Student: How can a nanobody grip a patch of the CRISPR-associated endoribonuclease Cas2, from Streptosporangiales, where acidic side chains needing polar partners lie among greasy ones?

The target: MGRHPHRRRFYLICYDIADNERRDDVSELLSGYGPRVQYSVFEAAVETPHVFDQLQQRLTDLVDPDEDQVRIYPLRVTDLDKITIIGNRRLEERDDFWII

The starting binder: DVQLVESGGGSVQAGGSLRLSCAASGKTDSIHAMGWFRQAPGKEREGVAAGYTVSGRTYYADSVKGRFTVSLDNAENTVYLQMNSLKPEDTALYYCAARLFRRRGGRWSNGYDYWGQGTQVTVSS

Folding the sequences together gives this model.
């Protein structure tokens, strides 16, 4: 039974979070998994299903189930080079990464 | 419940190189980001280089880009700072720092939660 362990998985993660503090916490969490491509949209990469389960649990711990929503869409690796981007705006690196 | 221990500091002449190491112990699976800060006498502590543990994505202060390289070894729970082309202005106490994953109900820390004791880097002209 041959399997390829450590196959990287990619996800589009978008969210609608009602509270500013919770929204910042979700954004910081997701920044550790991949780039922010729009204000509330991240392209996350995880190495294993276990890492994904941890991410999912951490998101669950941060959101308010009555006020917030997070959507996680799996992306195929072969589709990553096929993404059409219209417009030239790109998000900058986060300066708040250095706050003590 | 996380301890950070720096090593590798010392004295070098301008143009030289040093490699700093920071070993993390304790609840290391709680670490979201690790990095390096520095503080010269009479100056505020400033960020140098850091990275996220899961993605491995790294960030650098403008003053060190192209000269310093941060790398994370998750298997050894260790972050490194390779410092090349050192200048007298790089003289400082270098601190390793770790930022933990946050949970709902806790106050969001805008900064790093654990700090090492620091290792001195001195660059003479």
């Amino acid at each position: 039974m041959g399997r390829h362990p450590h196959r990287r998985r990619f996800y589009l993660i978008c969210y609608d979070i009602a509270d500013n503090e919770r929204r910042d916490d979700v954004s910081e969490l997701l920044s550790g998994y991949g780039p922010r491509v729009q204000y509330s949209v991240f392209e996350a990469a995880v190495e294993t299903p276990h890492v994904f389960d941890q991410l999912q649990q951490r998101l669950t711990d941060l959101v308010d189930p009555d006020e917030d929503q997070v959507r996680i869409y799996p992306l195929r690796v072969t589709d990553l080079d096929k993404i059409t981007i219209i417009g030239n705006r790109r998000l900058e690196e986060r300066d708040d990464f250095w706050i003590i | 419940d996380v301890q950070l221990v720096e090593s590798g500091g010392g004295s070098v002449q301008a143009g030289g190189s040093l490699r700093l190491s920071c070993a993390a112990s304790g609840k290391t699976d709680s670490i979201h980001a690790m990095g390096w800060f520095r503080q010269a006498p009479g100056k505020e502590r400033e960020g140098v280089a850091a990275g996220y543990t899961v993605s491995g994505r790294t960030y650098y202060a403008d003053s060190v880009k192209g000269r310093f390289t941060v790398s994370l070894d998750n298997a050894e729970n260790t972050v490194y700072l390779q410092m090349n082309s050192l200048k007298p202005e790089d003289t400082a106490l270098y601190y390793c720092a770790a930022r933990l994953f946050r949970r709902r109900g806790g106050r969001w820390s805008n900064g790093y939660d654990y700090w090492g004791q620091g290792t001195q880097v001195t660059v003479s002209s």

Tutor: Swapping binder residues probes that problem. Structures and outcomes are computed rather than measured, with each swap's effect inferred from how a prediction model rates the interface.

Student: What does Y59R/R102Q do? In CDR2, Y59 rests against the target's E93, F97 and W98; in CDR3, R102 grazes target L62.

Tutor: Predicted binding is far weaker than for the starting design, our baseline. No reliable pose emerges, perhaps because aromatic packing is lost.

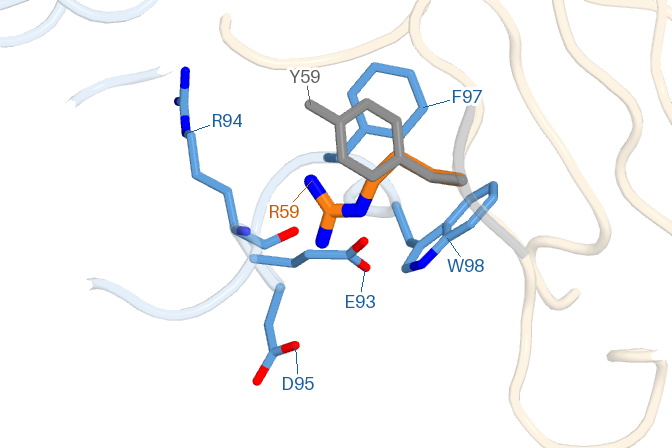
Y59R overlaid on the baseline pose near target F97 and W98, with the old side chain gray, the new orange and target residues blue. In every panel, a dashed line is a polar contact in that particular model; a bond that most other predictions lack is treated as absent in the text.

Student: And Y59I/R104H? Besides Y59, this replaces CDR3's R104, which touches target L62, hydrogen-bonds to V63's backbone and salt-bridges to D64.

Tutor: It is expected to hurt greatly. The placement is uncertain, but shorter, mostly neutral histidine would struggle to keep that bridge.

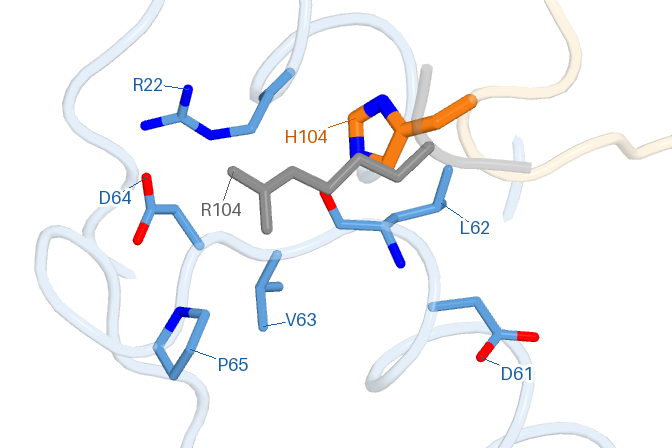
R104H overlaid on the baseline pose near target L62, V63 and D64.

Student: What about H32F/G111E? CDR1's H32 hydrogen-bonds to target E28 and touches L29; CDR3's G111 skims target I99 and I100.

Tutor: This mutant is far inferior by the score and has no dependable pose. Phenylalanine's ring cannot form those bonds, and glutamate may repel the acidic surface.

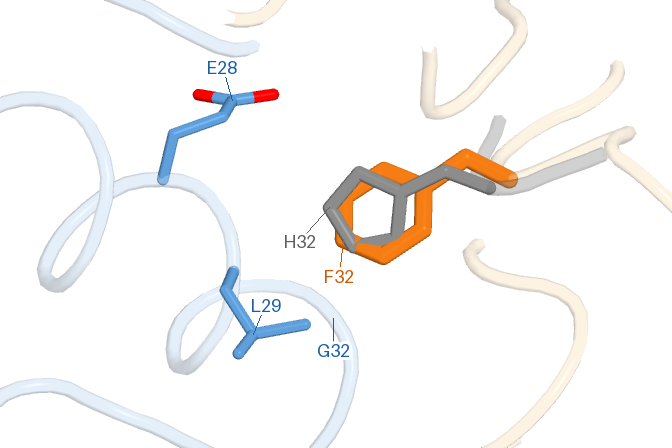
H32F beside target E28, L29 and G32.

Student: In CDR3, F101 lies against target L29 and R58, while R103 brushes target L62. How does F101P/R103I fare?

Tutor: It is expected to reduce affinity sharply. The binding geometry is unresolved; proline may distort the loop as well as removing aromatic contact.

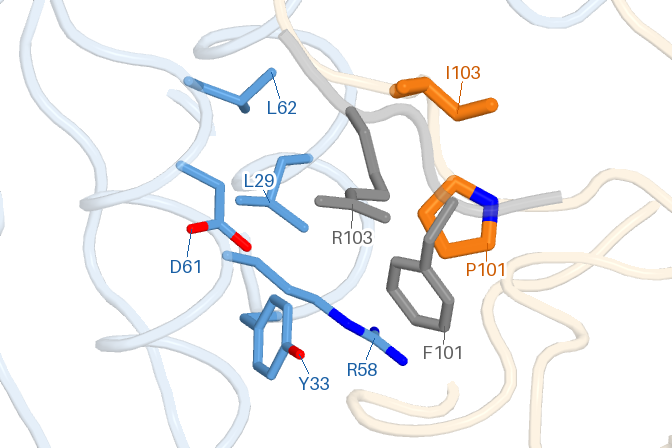
F101P/R103I near target L29, R58 and L62.

Student: CDR2's Y52 hydrogen-bonds to target E28 and meets S31, G32 and F97. What if it changes alongside the lightly engaged G111, in Y52W/G111N?

Tutor: Predicted binding is much weaker, with no trustworthy arrangement. Either larger side chain might crowd its surroundings.

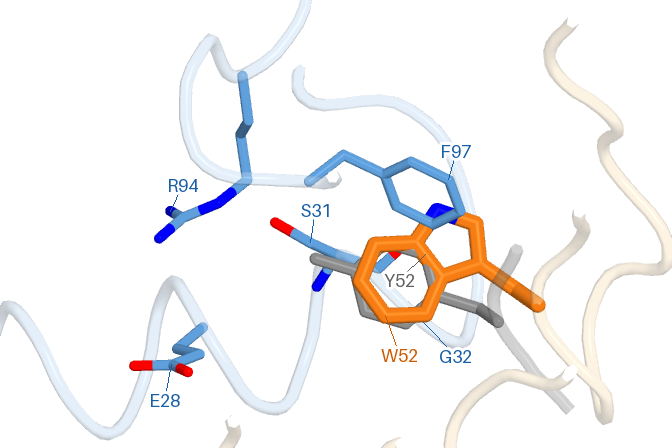
Y52W among target E28, S31, G32 and F97.

Student: Y52P/N110D replaces that tyrosine too, plus CDR3's N110, which leans on target I99.

Tutor: That pair is expected to hurt badly. Without a credible pose, I can only suspect backbone strain or repulsion from the added acid.

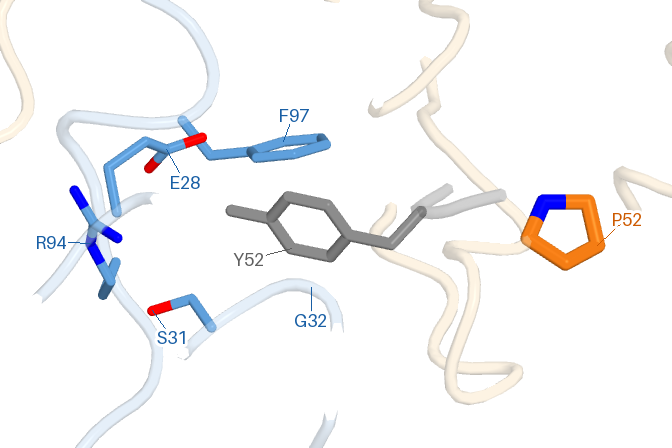
Y52P overlaid on the baseline pose near target E28 and F97.

Student: And R103Y/W108V? These CDR3 residues only graze target L62 and E21, respectively.

Tutor: By the score it is far inferior, and its placement is unclear. Such faint original contacts don't explain the drop.

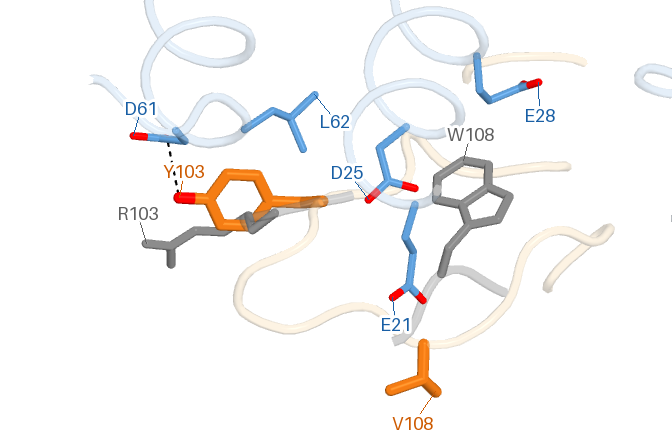
R103Y/W108V near target E21, D25 and L62.

Student: What happens with H32N/N110L, at the positions meeting target E28 and I99?

Tutor: Predicted binding is far weaker, leaving no convincing pose. Asparagine can hydrogen-bond but may lack histidine's reach, and leucine could share the blame.

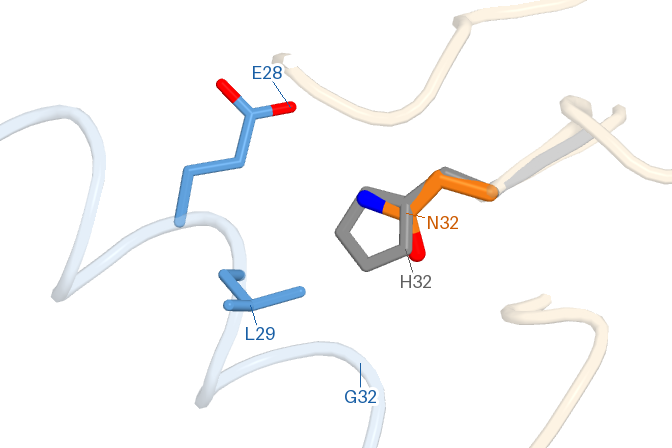
H32N beside target E28, L29 and G32.

Student: Y52G/F101Y changes the rings lying against target F97 and L29, respectively. What follows?

Tutor: It is expected to reduce affinity greatly. New contacts are uncertain, but glycine could leave a gap, and tyrosine's hydroxyl may fit poorly.

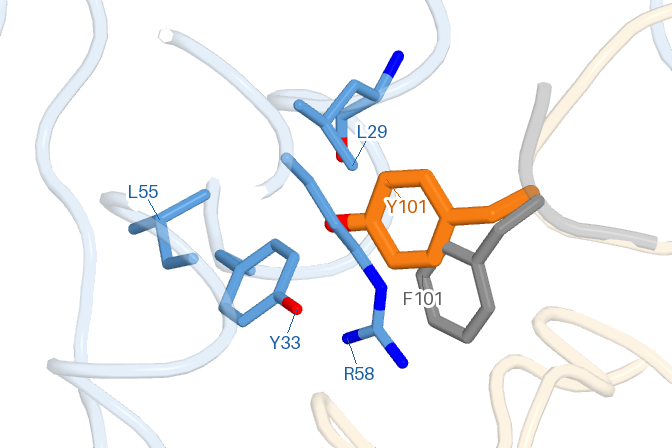
F101Y overlaid on the baseline pose near target L29 and R58.

Student: How about N110L/D113K? N110 touches target I99, whereas CDR3's D113 has no lasting partner on Cas2.

Tutor: This mutant is inferior by the score. L110 merely brushes target D25 and I99, and K113 target I100. Binder Y112 gains contacts, but binder Y52 and R104 lose hydrogen bonds and framework R45 leaves target I100, which may outweigh the gain.

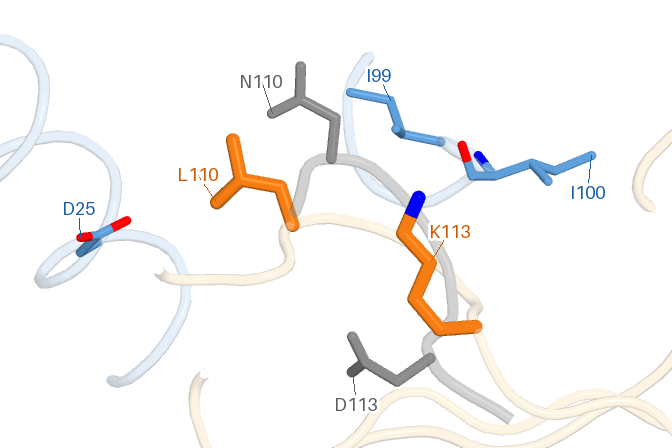
N110L/D113K near target D25, I99 and I100.

Student: And F101D/R104Q, replacing the ring on target L29 and the charge paired with target D64?

Tutor: It is expected to hurt severely, and no pose is reliable. Plausibly, aspartate suits the greasy contact poorly, while neutral glutamine forfeits the salt bridge.

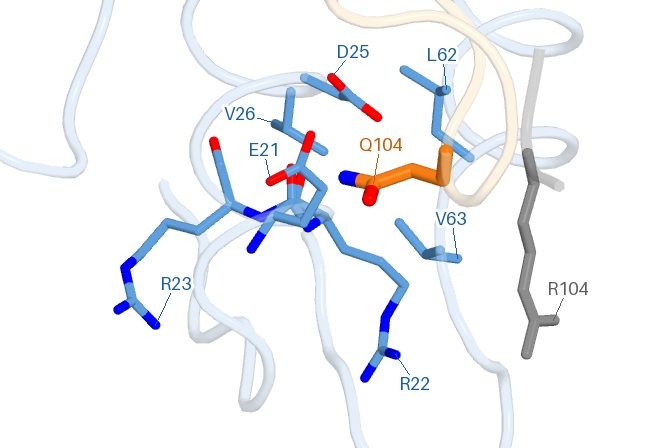
R104Q overlaid on the baseline pose near target R22, L62 and V63.

Student: D29Y/F101Y changes that ring again, along with CDR1's D29, which skims target R58.

Tutor: Predicted binding is much weaker, with the geometry in doubt. Both mutants carrying F101Y suffer, suggesting an unwelcome hydroxyl, though neither isolates it.

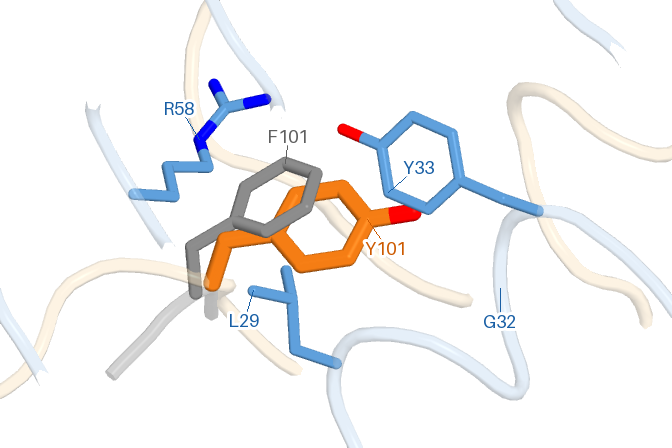
F101Y overlaid on the baseline pose near target L29, Y33 and R58.

Student: What of W108H/N110M? W108 grazes target E21, and N110 rests on target I99.

Tutor: It is expected to enhance affinity and becomes the baseline. H108 packs against target E21 and hydrogen-bonds to D25; M110 reaches target D24, D96 and I99. Binder H32 trades its bonds with target E28 for one to L29's backbone. A compact polar ring may suit these acids, though either swap could drive the gain.

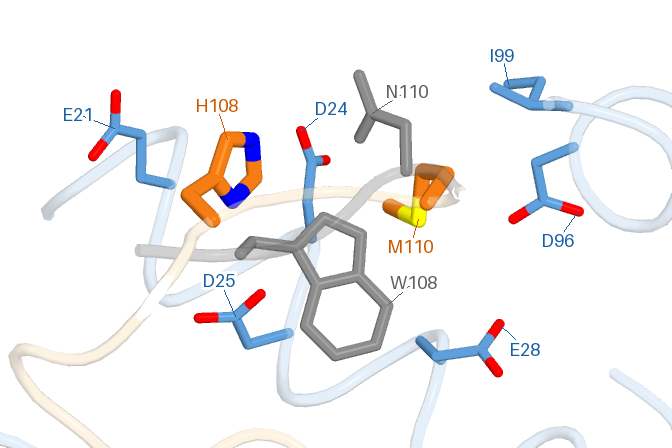
W108H/N110M near target E21, D24, D25, D96 and I99.

Student: From there, what does H32R/V54S do? H32 now contacts target E28, L29 and G32; CDR2's V54 meets target Y33.

Tutor: Predicted binding is far weaker, without a believable pose. Arginine may be too long despite its suitable charge, and serine offers little hydrophobic surface.

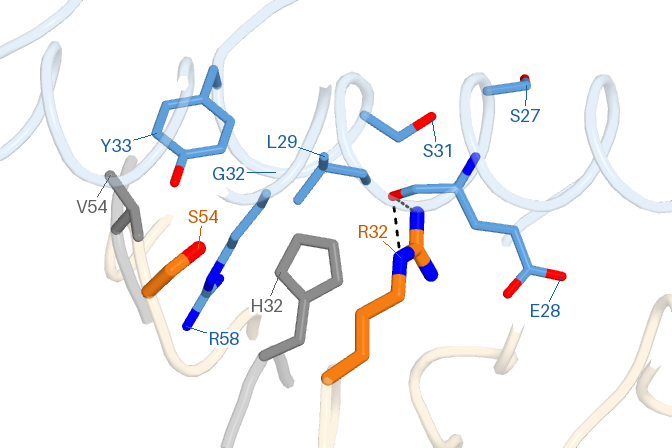
H32R/V54S near target E28, L29, G32 and Y33.

Student: And Y52F/H108W? Y52 hydrogen-bonds to target E28, and H108 to target D25.

Tutor: It is far inferior by the score. F52 still meets target S31, G32 and F97 but loses E28. W108 bonds to target D61 instead, and binder R104 loses its bridge to target D64. The missing hydroxyl or a rearranged CDR3 could be responsible.

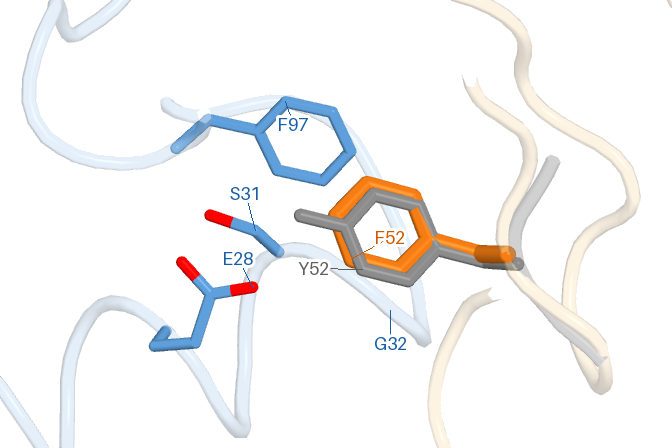
Y52F among target E28, S31, G32 and F97.

Student: In CDR2, R57 brushes target G34 and P35, and Y59 lies on target F97 and W98. How does R57W/Y59W compare?

Tutor: It is expected to reduce affinity substantially. Both tryptophans meet target F97, and W59 keeps target W98, but binder R99 and Y112 lose bonds to the target backbone, and R45 leaves target I100. The extra bulk may displace this segment.

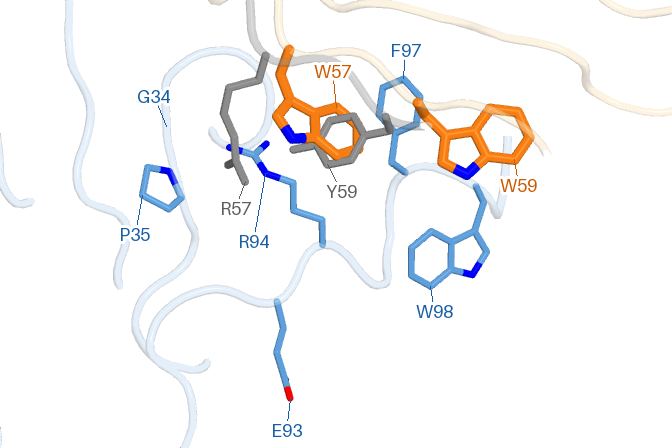
R57W/Y59W near target P35, F97 and W98.

Student: What about A33L/M110G? CDR1's A33 only just reaches target F97, while M110 contacts target D24, D96 and I99.

Tutor: The pair is expected to help and is kept. L33 packs against target F97, G110 has no persistent contact, and binder H32 bonds to target E28 again. Leucine may fill spare room, or glycine may relax the loop; methionine's contacts appear dispensable here.

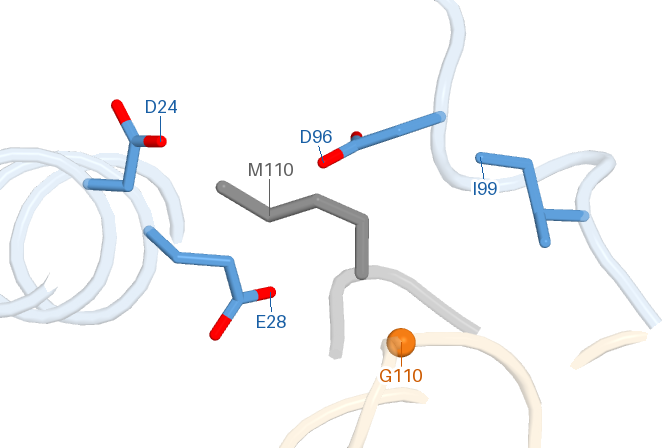
M110G near target D24, D96 and I99.

Student: Which design comes out best?

Tutor: The one carrying A33L/W108H/N110G. Its predicted binding is far stronger than the starting design's, although confidence in the interface is moderate.

Its sequence: DVQLVESGGGSVQAGGSLRLSCAASGKTDSIHLMGWFRQAPGKEREGVAAGYTVSGRTYYADSVKGRFTVSLDNAENTVYLQMNSLKPEDTALYYCAARLFRRRGGRHSGGYDYWGQGTQVTVSS

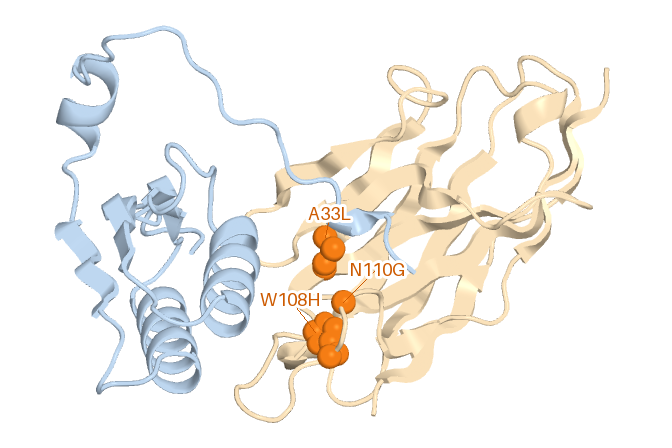
The final complex, target pale blue and binder pale orange, with the side chains changed by A33L/W108H/N110G as orange spheres.

Student: So what does this target want from a binder?

Tutor: The predictions favor fitted hydrophobic cover for target F97, W98 and I100, supplied by binder L33 and Y59 with framework F37 and W115. They also favor keeping binder F101 against target L29, Y52 against target S31 and G32, and V54 against target Y33.

For the acids, they favor well-placed donors and positive charges: binder H32 and R99 at target E28, R104 at target D64, and R57 at target E93. Histidine at binder position 108 and glycine at 110 belong to the favored combination, though neither makes a firm contact in the final model.

They argue against prolines at the binder's aromatic contacts, added acids in CDR3 and paired tryptophans in CDR2. Because the swaps come in pairs, each single-position preference remains an inference.